Biochemist: The target is a phage protein, with this sequence: MDNVLVSLSEWIKSIIKDTITRLVEIEKDSDHYPELMDVNTTCDFLGIKYATFSDNYRYLKGFPKELPGKKWSKRAIKEWLSNQI

The starting minibinder is: SREEWAERIARRVSFFISREELLRQLARQAGLPPDGPEPFYEMLGLPETASVREILAEILRRMSDEQFERVVRVFKEAVREVLQ

Modelled complex:
């Protein structure tokens, strides 16, 4: 049990580090993405699989609403991410 | 408080990991087959309906004070960098 919790502690610290890396990469690559993004482009922009998008973003209260044509605003997503900190 | 920090960290970390990915990593870290999450729910005292956020928060609450303080330090540094 204690060894499992120690391993999980190291893994959680690694996820935090990955989170920072992903956020920096999103900002650096932002200009390569259109202002209106479909599902696939949104997932690519965030660097995640659809399952993560579905679990943690798409239907979360407060996440930018889906626009006509099944699109999401890049600007709105970036603002939302910065407000989550 | 420790509970507030655990929830805060769990909320943030859960943005980039799916439930499937979380359970797979827990199984890997525990050295168990990746096809059955029930032992982790039983270990953590959580219902099988627990969210990714709730699972992570419980793990953080069970850490030793020393490990938790290190996690909080990493998180604070990360938040500071994002906000600049």
């Amino acid at each position: 049990m204690d060894n499992v919790l120690v391993s999980l502690s190291e893994w959680i610290k690694s996820i935090i580090k990955d989170t920072i890396t992903r956020l920096v990469e999103i900002e650096k690559d932002s200009d390569h993405y259109p202002e209106l993004m479909d599902v696939n482009t949104t997932c690519d922009f965030l660097g995640i699989k659809y399952a993560t998008f579905s679990d943690n973003y798409r239907y979360l209260k407060g996440f930018p609403k889906e626009l006509p044509g099944k699109k999401w605003s890049k600007r709105a997503i970036k603002e939302w991410l910065s407000n989550q900190i | 408080s420790r509970e507030e920090w655990a929830e805060r960290i769990a909320r943030r970390v859960s943005f980039f990991i799916s439930r499937e990915e979380l359970l797979r990593q827990l199984a890997r870290q525990a050295g168990l087959p990746p096809d059955g999450p029930e032992p982790f729910y039983e270990m953590l005292g959580l219902p099988e309906t627990a969210s990714v956020r709730e699972i992570l928060a419980e793990i953080l609450r069970r850490m030793s004070d020393e490990q938790f303080e290190r996690v909080v330090r990493v998180f604070k540094e990360a938040v500071r960098e994002v906000l600049q």

All structures and binding outcomes here are computed predictions, and none comes from an assay.

Does the binder mutation Q29→L improve complementarity with the target?

Structural biologist: No, predicted binding is about unchanged. Q29, in binder helix 2, rests against target S7 and L8. Leucine keeps both and reaches target W11, but with small gains and a loss elsewhere there is no net benefit, so glutamine stays.

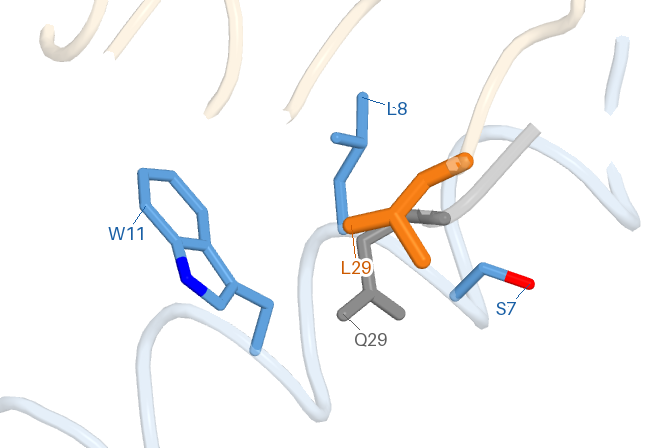
Binder Q29→L beside target S7, L8 and W11, with the old side chain gray, the new one orange and target residues blue. The close-ups each come from a single predicted structure, whose polar contacts are dashed; the text goes by what most predictions agree on, which may be fewer bonds.

Biochemist: Sort Q25→F into one of three bins: stronger binder, weaker binder or no change.

Structural biologist: Weaker, by prediction. Q25, also in helix 2, lies against target W11. The mutant has no reliable modelled pose, so I can only infer that another ring fits poorly there.

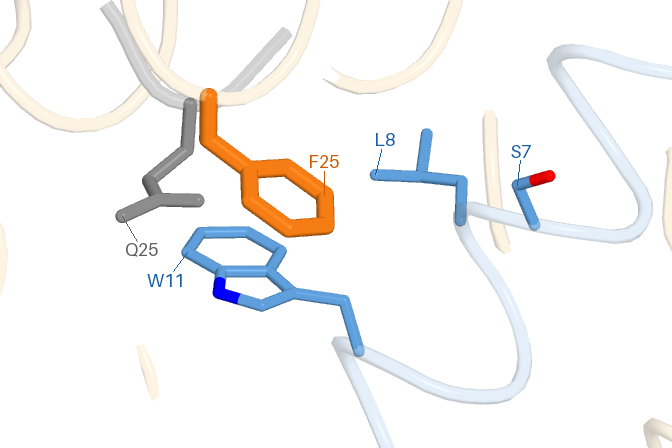
Binder Q25→F with target S7, L8 and W11.

Biochemist: Would A30→Q tighten or loosen the grip on the target?

Structural biologist: It is expected to loosen it. A30 in helix 2 touches target V4, whereas the glutamine mutant cannot be placed with confidence. A longer, polar side chain may be ill suited to this small nonpolar contact.

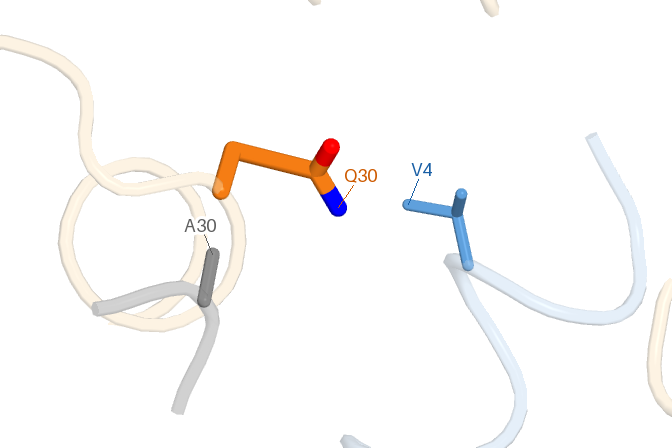
Binder A30→Q with target V4.

Biochemist: Does V71→W improve the fit?

Structural biologist: No, computed binding worsens, and the starting design remains the parent sequence. V71 in helix 5 leans on target K13. The mutant's placement is uncertain, but tryptophan may be too bulky for the space valine fills.

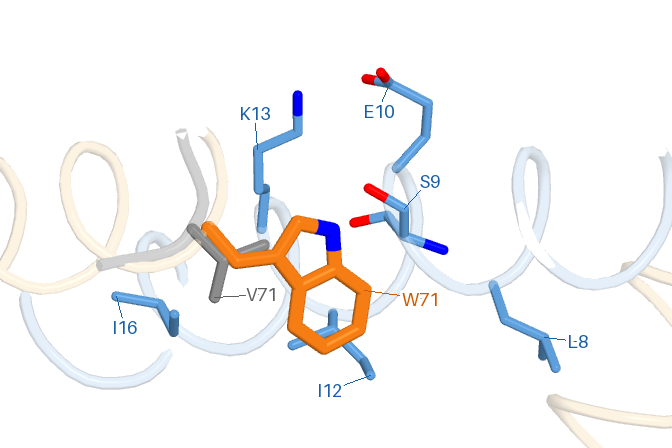
Binder V71→W, laid onto the earlier design's pose, with target L8, S9, E10, I12, K13 and I16.

Biochemist: Which bin does V13→L belong in: stronger, weaker or no change?

Structural biologist: A far stronger predicted binder, and it becomes the parent sequence. V13 in helix 1 meets target I15 and I16; leucine keeps them and adds I12 and T19. Its extra carbon probably fills out the packing against this largely hydrophobic helix face. Nearby, binder R12 and F15 gain contact with target L23, and binder R11 with target Q84, while binder A78 and V82 lose target I20 and I85, respectively.

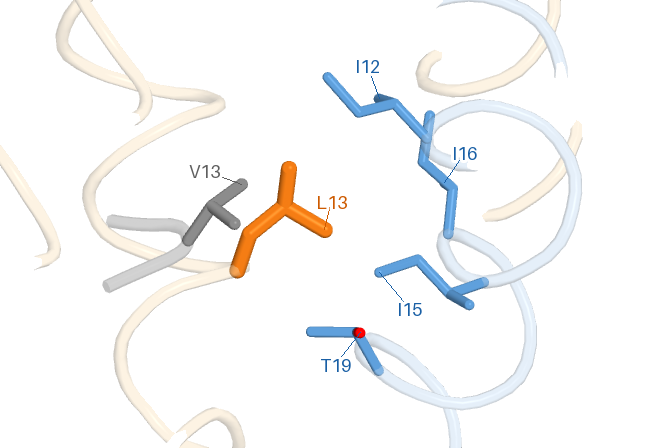
Binder V13→L with target I12, I15, I16 and T19.

Biochemist: On that parent sequence, would A30→L tighten or loosen the grip?

Structural biologist: Loosen it greatly, the prediction says. Alanine's contact with target V4 gives way to a complex with no dependable arrangement. Since nonpolar leucine and polar glutamine both lose, size is the likelier problem.

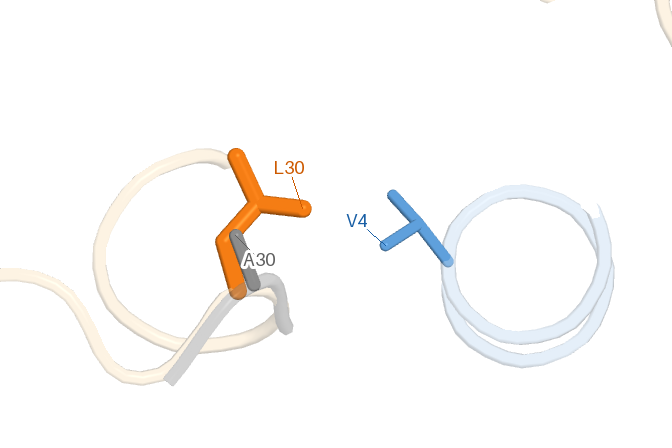
Binder A30→L with target V4.

Biochemist: Does Q25→D make the surfaces more complementary?

Structural biologist: No, modelled binding is far worse, with no trustworthy pose to inspect. Glutamine can lay its methylenes and neutral amide along target W11. Aspartate is shorter and charged, plausibly a poor partner for that ring.

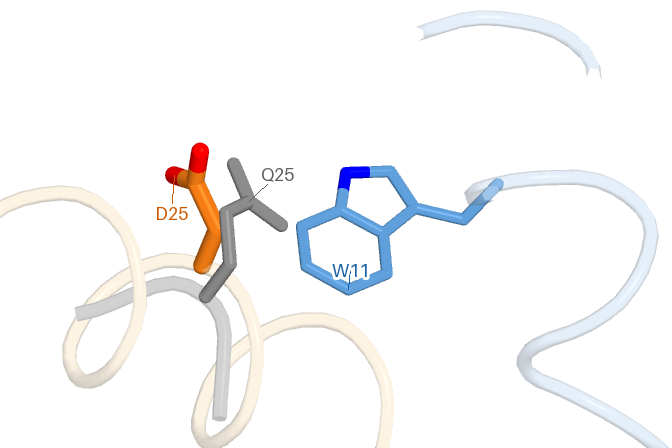
Binder Q25→D with target W11.

Biochemist: How would you sort F75→V: stronger, weaker or unchanged?

Structural biologist: Much weaker, as computed. F75 in helix 5 covers target I16 and I20. Where the mutant sits is unresolved, but valine presumably lacks the reach to span those isoleucines, and its branching near the backbone is less favorable in a helix.

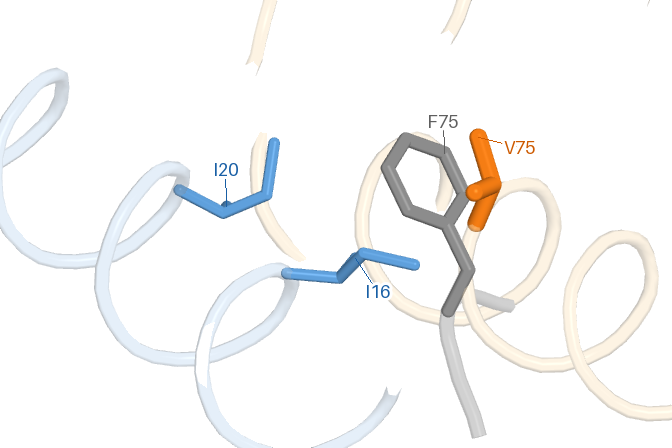
Binder F75→V with target I16 and I20.

Biochemist: Would Q25→A make the hold tighter or looser?

Structural biologist: Far looser, by prediction. Alanine still touches target W11, as glutamine does. At target Q84, binder R11 loses its packing while binder R12 gains a hydrogen bond to the backbone. These shifts do not readily explain so large a drop, though a methyl group may cover too little of the tryptophan.

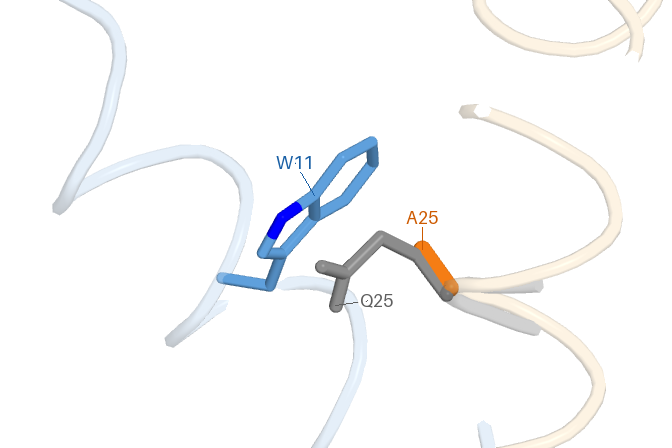
Binder Q25→A with target W11.

Biochemist: Does F75→Y improve complementarity?

Structural biologist: Yes, predicted binding improves, and Y75 joins L13 in the parent sequence. Tyrosine preserves the ring's packing against target I16 and I20, and binder R12 gains a hydrogen bond to the backbone of target Q84. The added hydroxyl has no evident partner, so the cause of the gain is unclear.

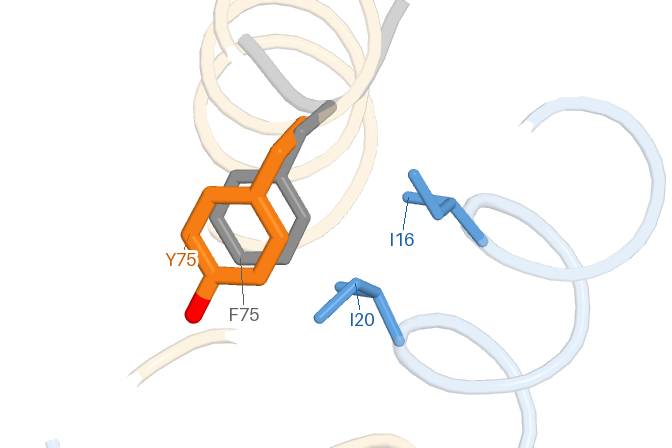
Binder F75→Y with target I16 and I20.

Biochemist: Stronger binder, weaker binder or no change for S14→A?

Structural biologist: Far weaker in the model. Position 14, in helix 1, hydrogen-bonds to target N56 through its backbone with either residue. Binder R11 does lose a hydrogen bond to the backbone of target Q84, but that hardly accounts for the result. Serine's hydroxyl might help shape the end of the helix.

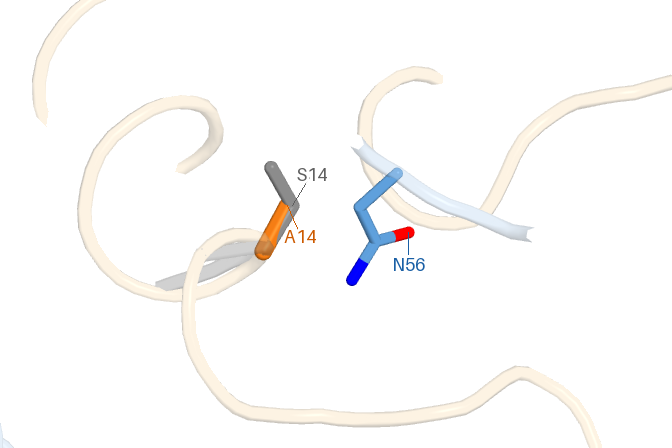
Binder S14→A with target N56.

Biochemist: With Y75 in the binder, would A30→L tighten or loosen the grip?

Structural biologist: The computed grip is again much looser. This time there is a pose: leucine keeps alanine's contact with target V4 and adds L8, while binder R12 loses target L23. Perhaps the added bulk shifts how the binder sits. An extra contact need not mean a better fit.

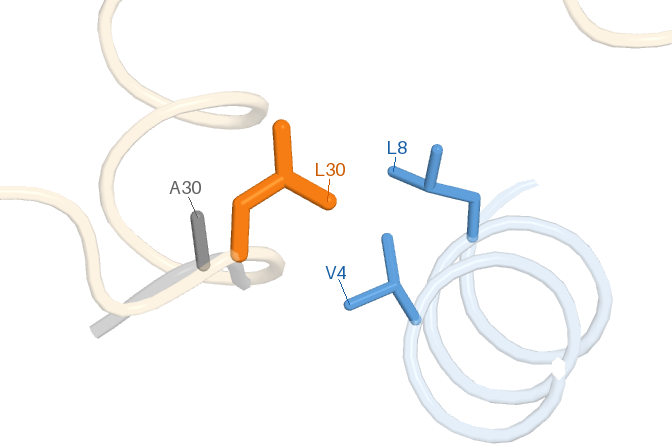
Binder A30→L with target V4 and L8.

Biochemist: Does A78→R give a better match to the target?

Structural biologist: No, binding is predicted to worsen. A78 in helix 5 touches target K17. Arginine keeps that contact, reaches target I20, and hydrogen-bonds to target T21 and the K17 backbone. However, binder E81 loses its salt bridge to target K17, binder L13 loses target I12, and binder V74 trades target I16 for K17. A long cation beside that lysine seems to disrupt more than it adds.

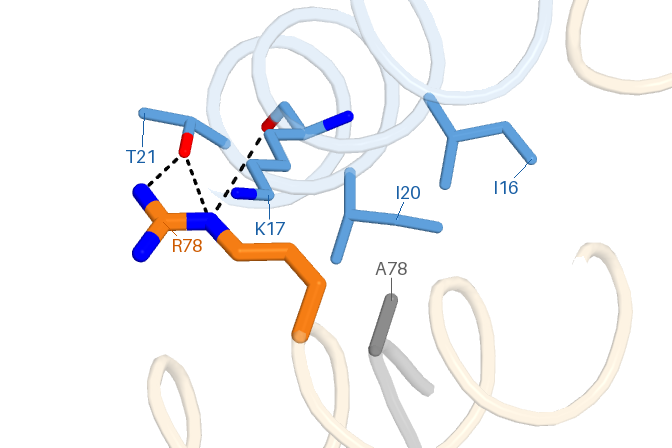
Binder A78→R with target I16, K17, I20 and T21.

Biochemist: Where does R11→L fall: stronger, weaker or no change?

Structural biologist: Essentially no predicted change, so arginine stays. R11 in helix 1 lies against target Q84 and hydrogen-bonds to its backbone. Leucine retains only the packing, suggesting that the bond is dispensable.

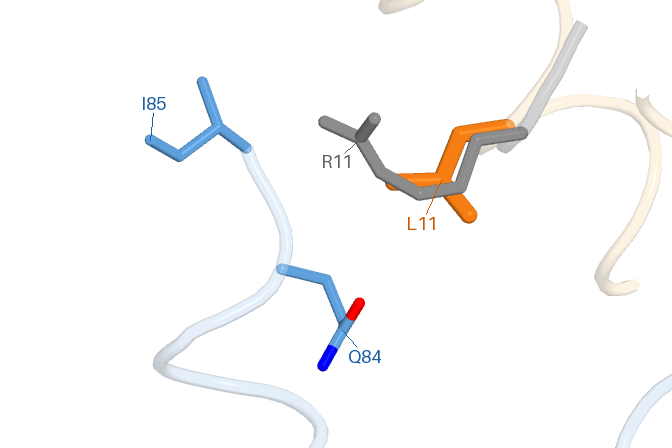
Binder R11→L with target Q84 and I85.

Biochemist: Would F15→L tighten or loosen the hold?

Structural biologist: Tighten it greatly, as modelled, and this mutant becomes the parent sequence. F15 in helix 1 nestles among target L23, Y57, W80 and Q84. Leucine gives up Q84 but keeps the rest, including the hydrogen bond from its backbone to Y57. With no new contact to explain the gain, my inference is that a smaller aliphatic group settles more comfortably into this aromatic pocket.

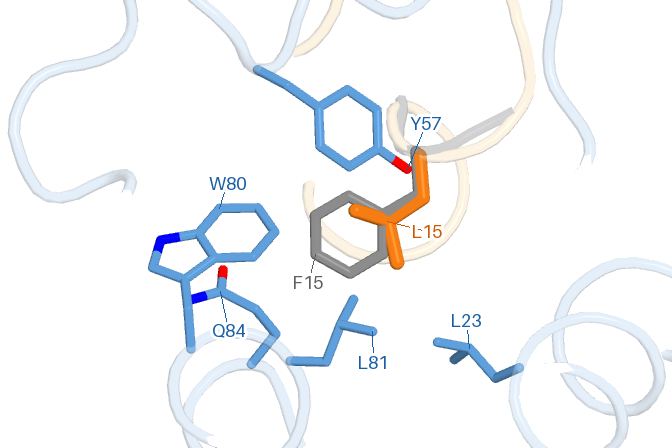
Binder F15→L with target L23, Y57, W80, L81 and Q84.

Biochemist: Does Y75→F improve complementarity in this background?

Structural biologist: No, expected binding is about the same, and tyrosine stays. Either ring covers target I16 and I20. The hydroxyl appears to matter little here, so its earlier advantage may depend on the surrounding sequence.

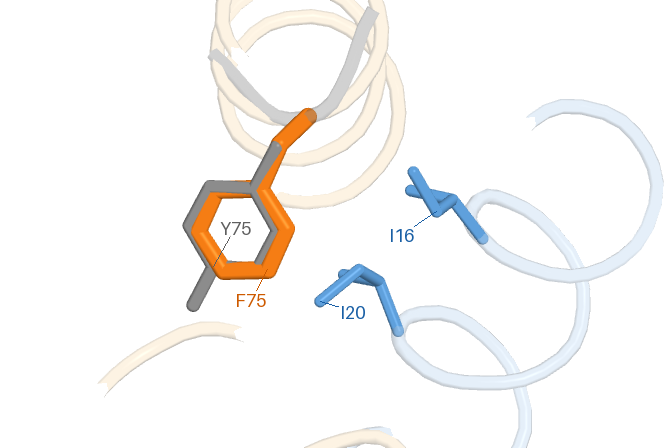
Binder Y75→F with target I16 and I20.

Biochemist: Which design is best overall?

Structural biologist: The one carrying V13→L, F15→L and F75→Y. It is predicted to bind far better than the start, with a confidently modelled interface. Its sequence is: SREEWAERIARRLSLFISREELLRQLARQAGLPPDGPEPFYEMLGLPETASVREILAEILRRMSDEQFERVVRVYKEAVREVLQ

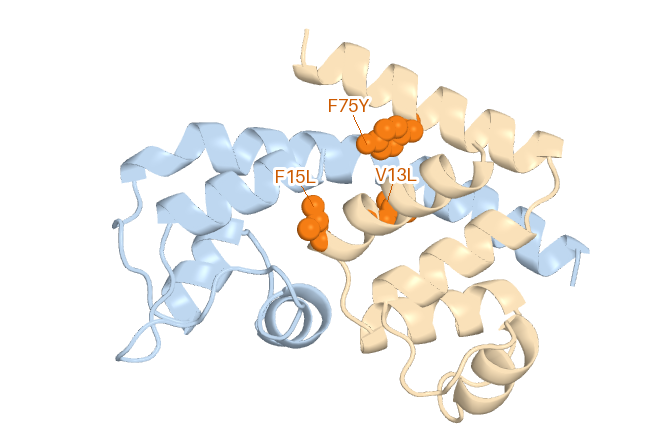
The whole final complex, with the target pale blue, the binder pale orange and the changed binder side chains L13, L15 and Y75 as orange spheres.

Biochemist: What does this target want from a binder?

Structural biologist: The predictions favor hydrophobic side chains sized to their sites. In helix 1, that means leucine at 13 against target I12, I15, I16 and T19, and leucine at 15 among target L23, Y57 and W80. Binder F16 also packs broadly, though no mutant tests it. In helix 5, position 75 does best with an aromatic ring over target I16 and I20.

They also favor keeping binder serine 14 by target N56, glutamine 25 on target W11, and alanines 30 and 78 by target V4 and K17. Binder positions 11 and 29 tolerate leucine without benefit. The changes to avoid are alanine at 14; phenylalanine, aspartate or alanine at 25; larger residues at 30; tryptophan at 71; valine at 75; and arginine at 78, where the new contacts come at the expense of existing packing and a salt bridge.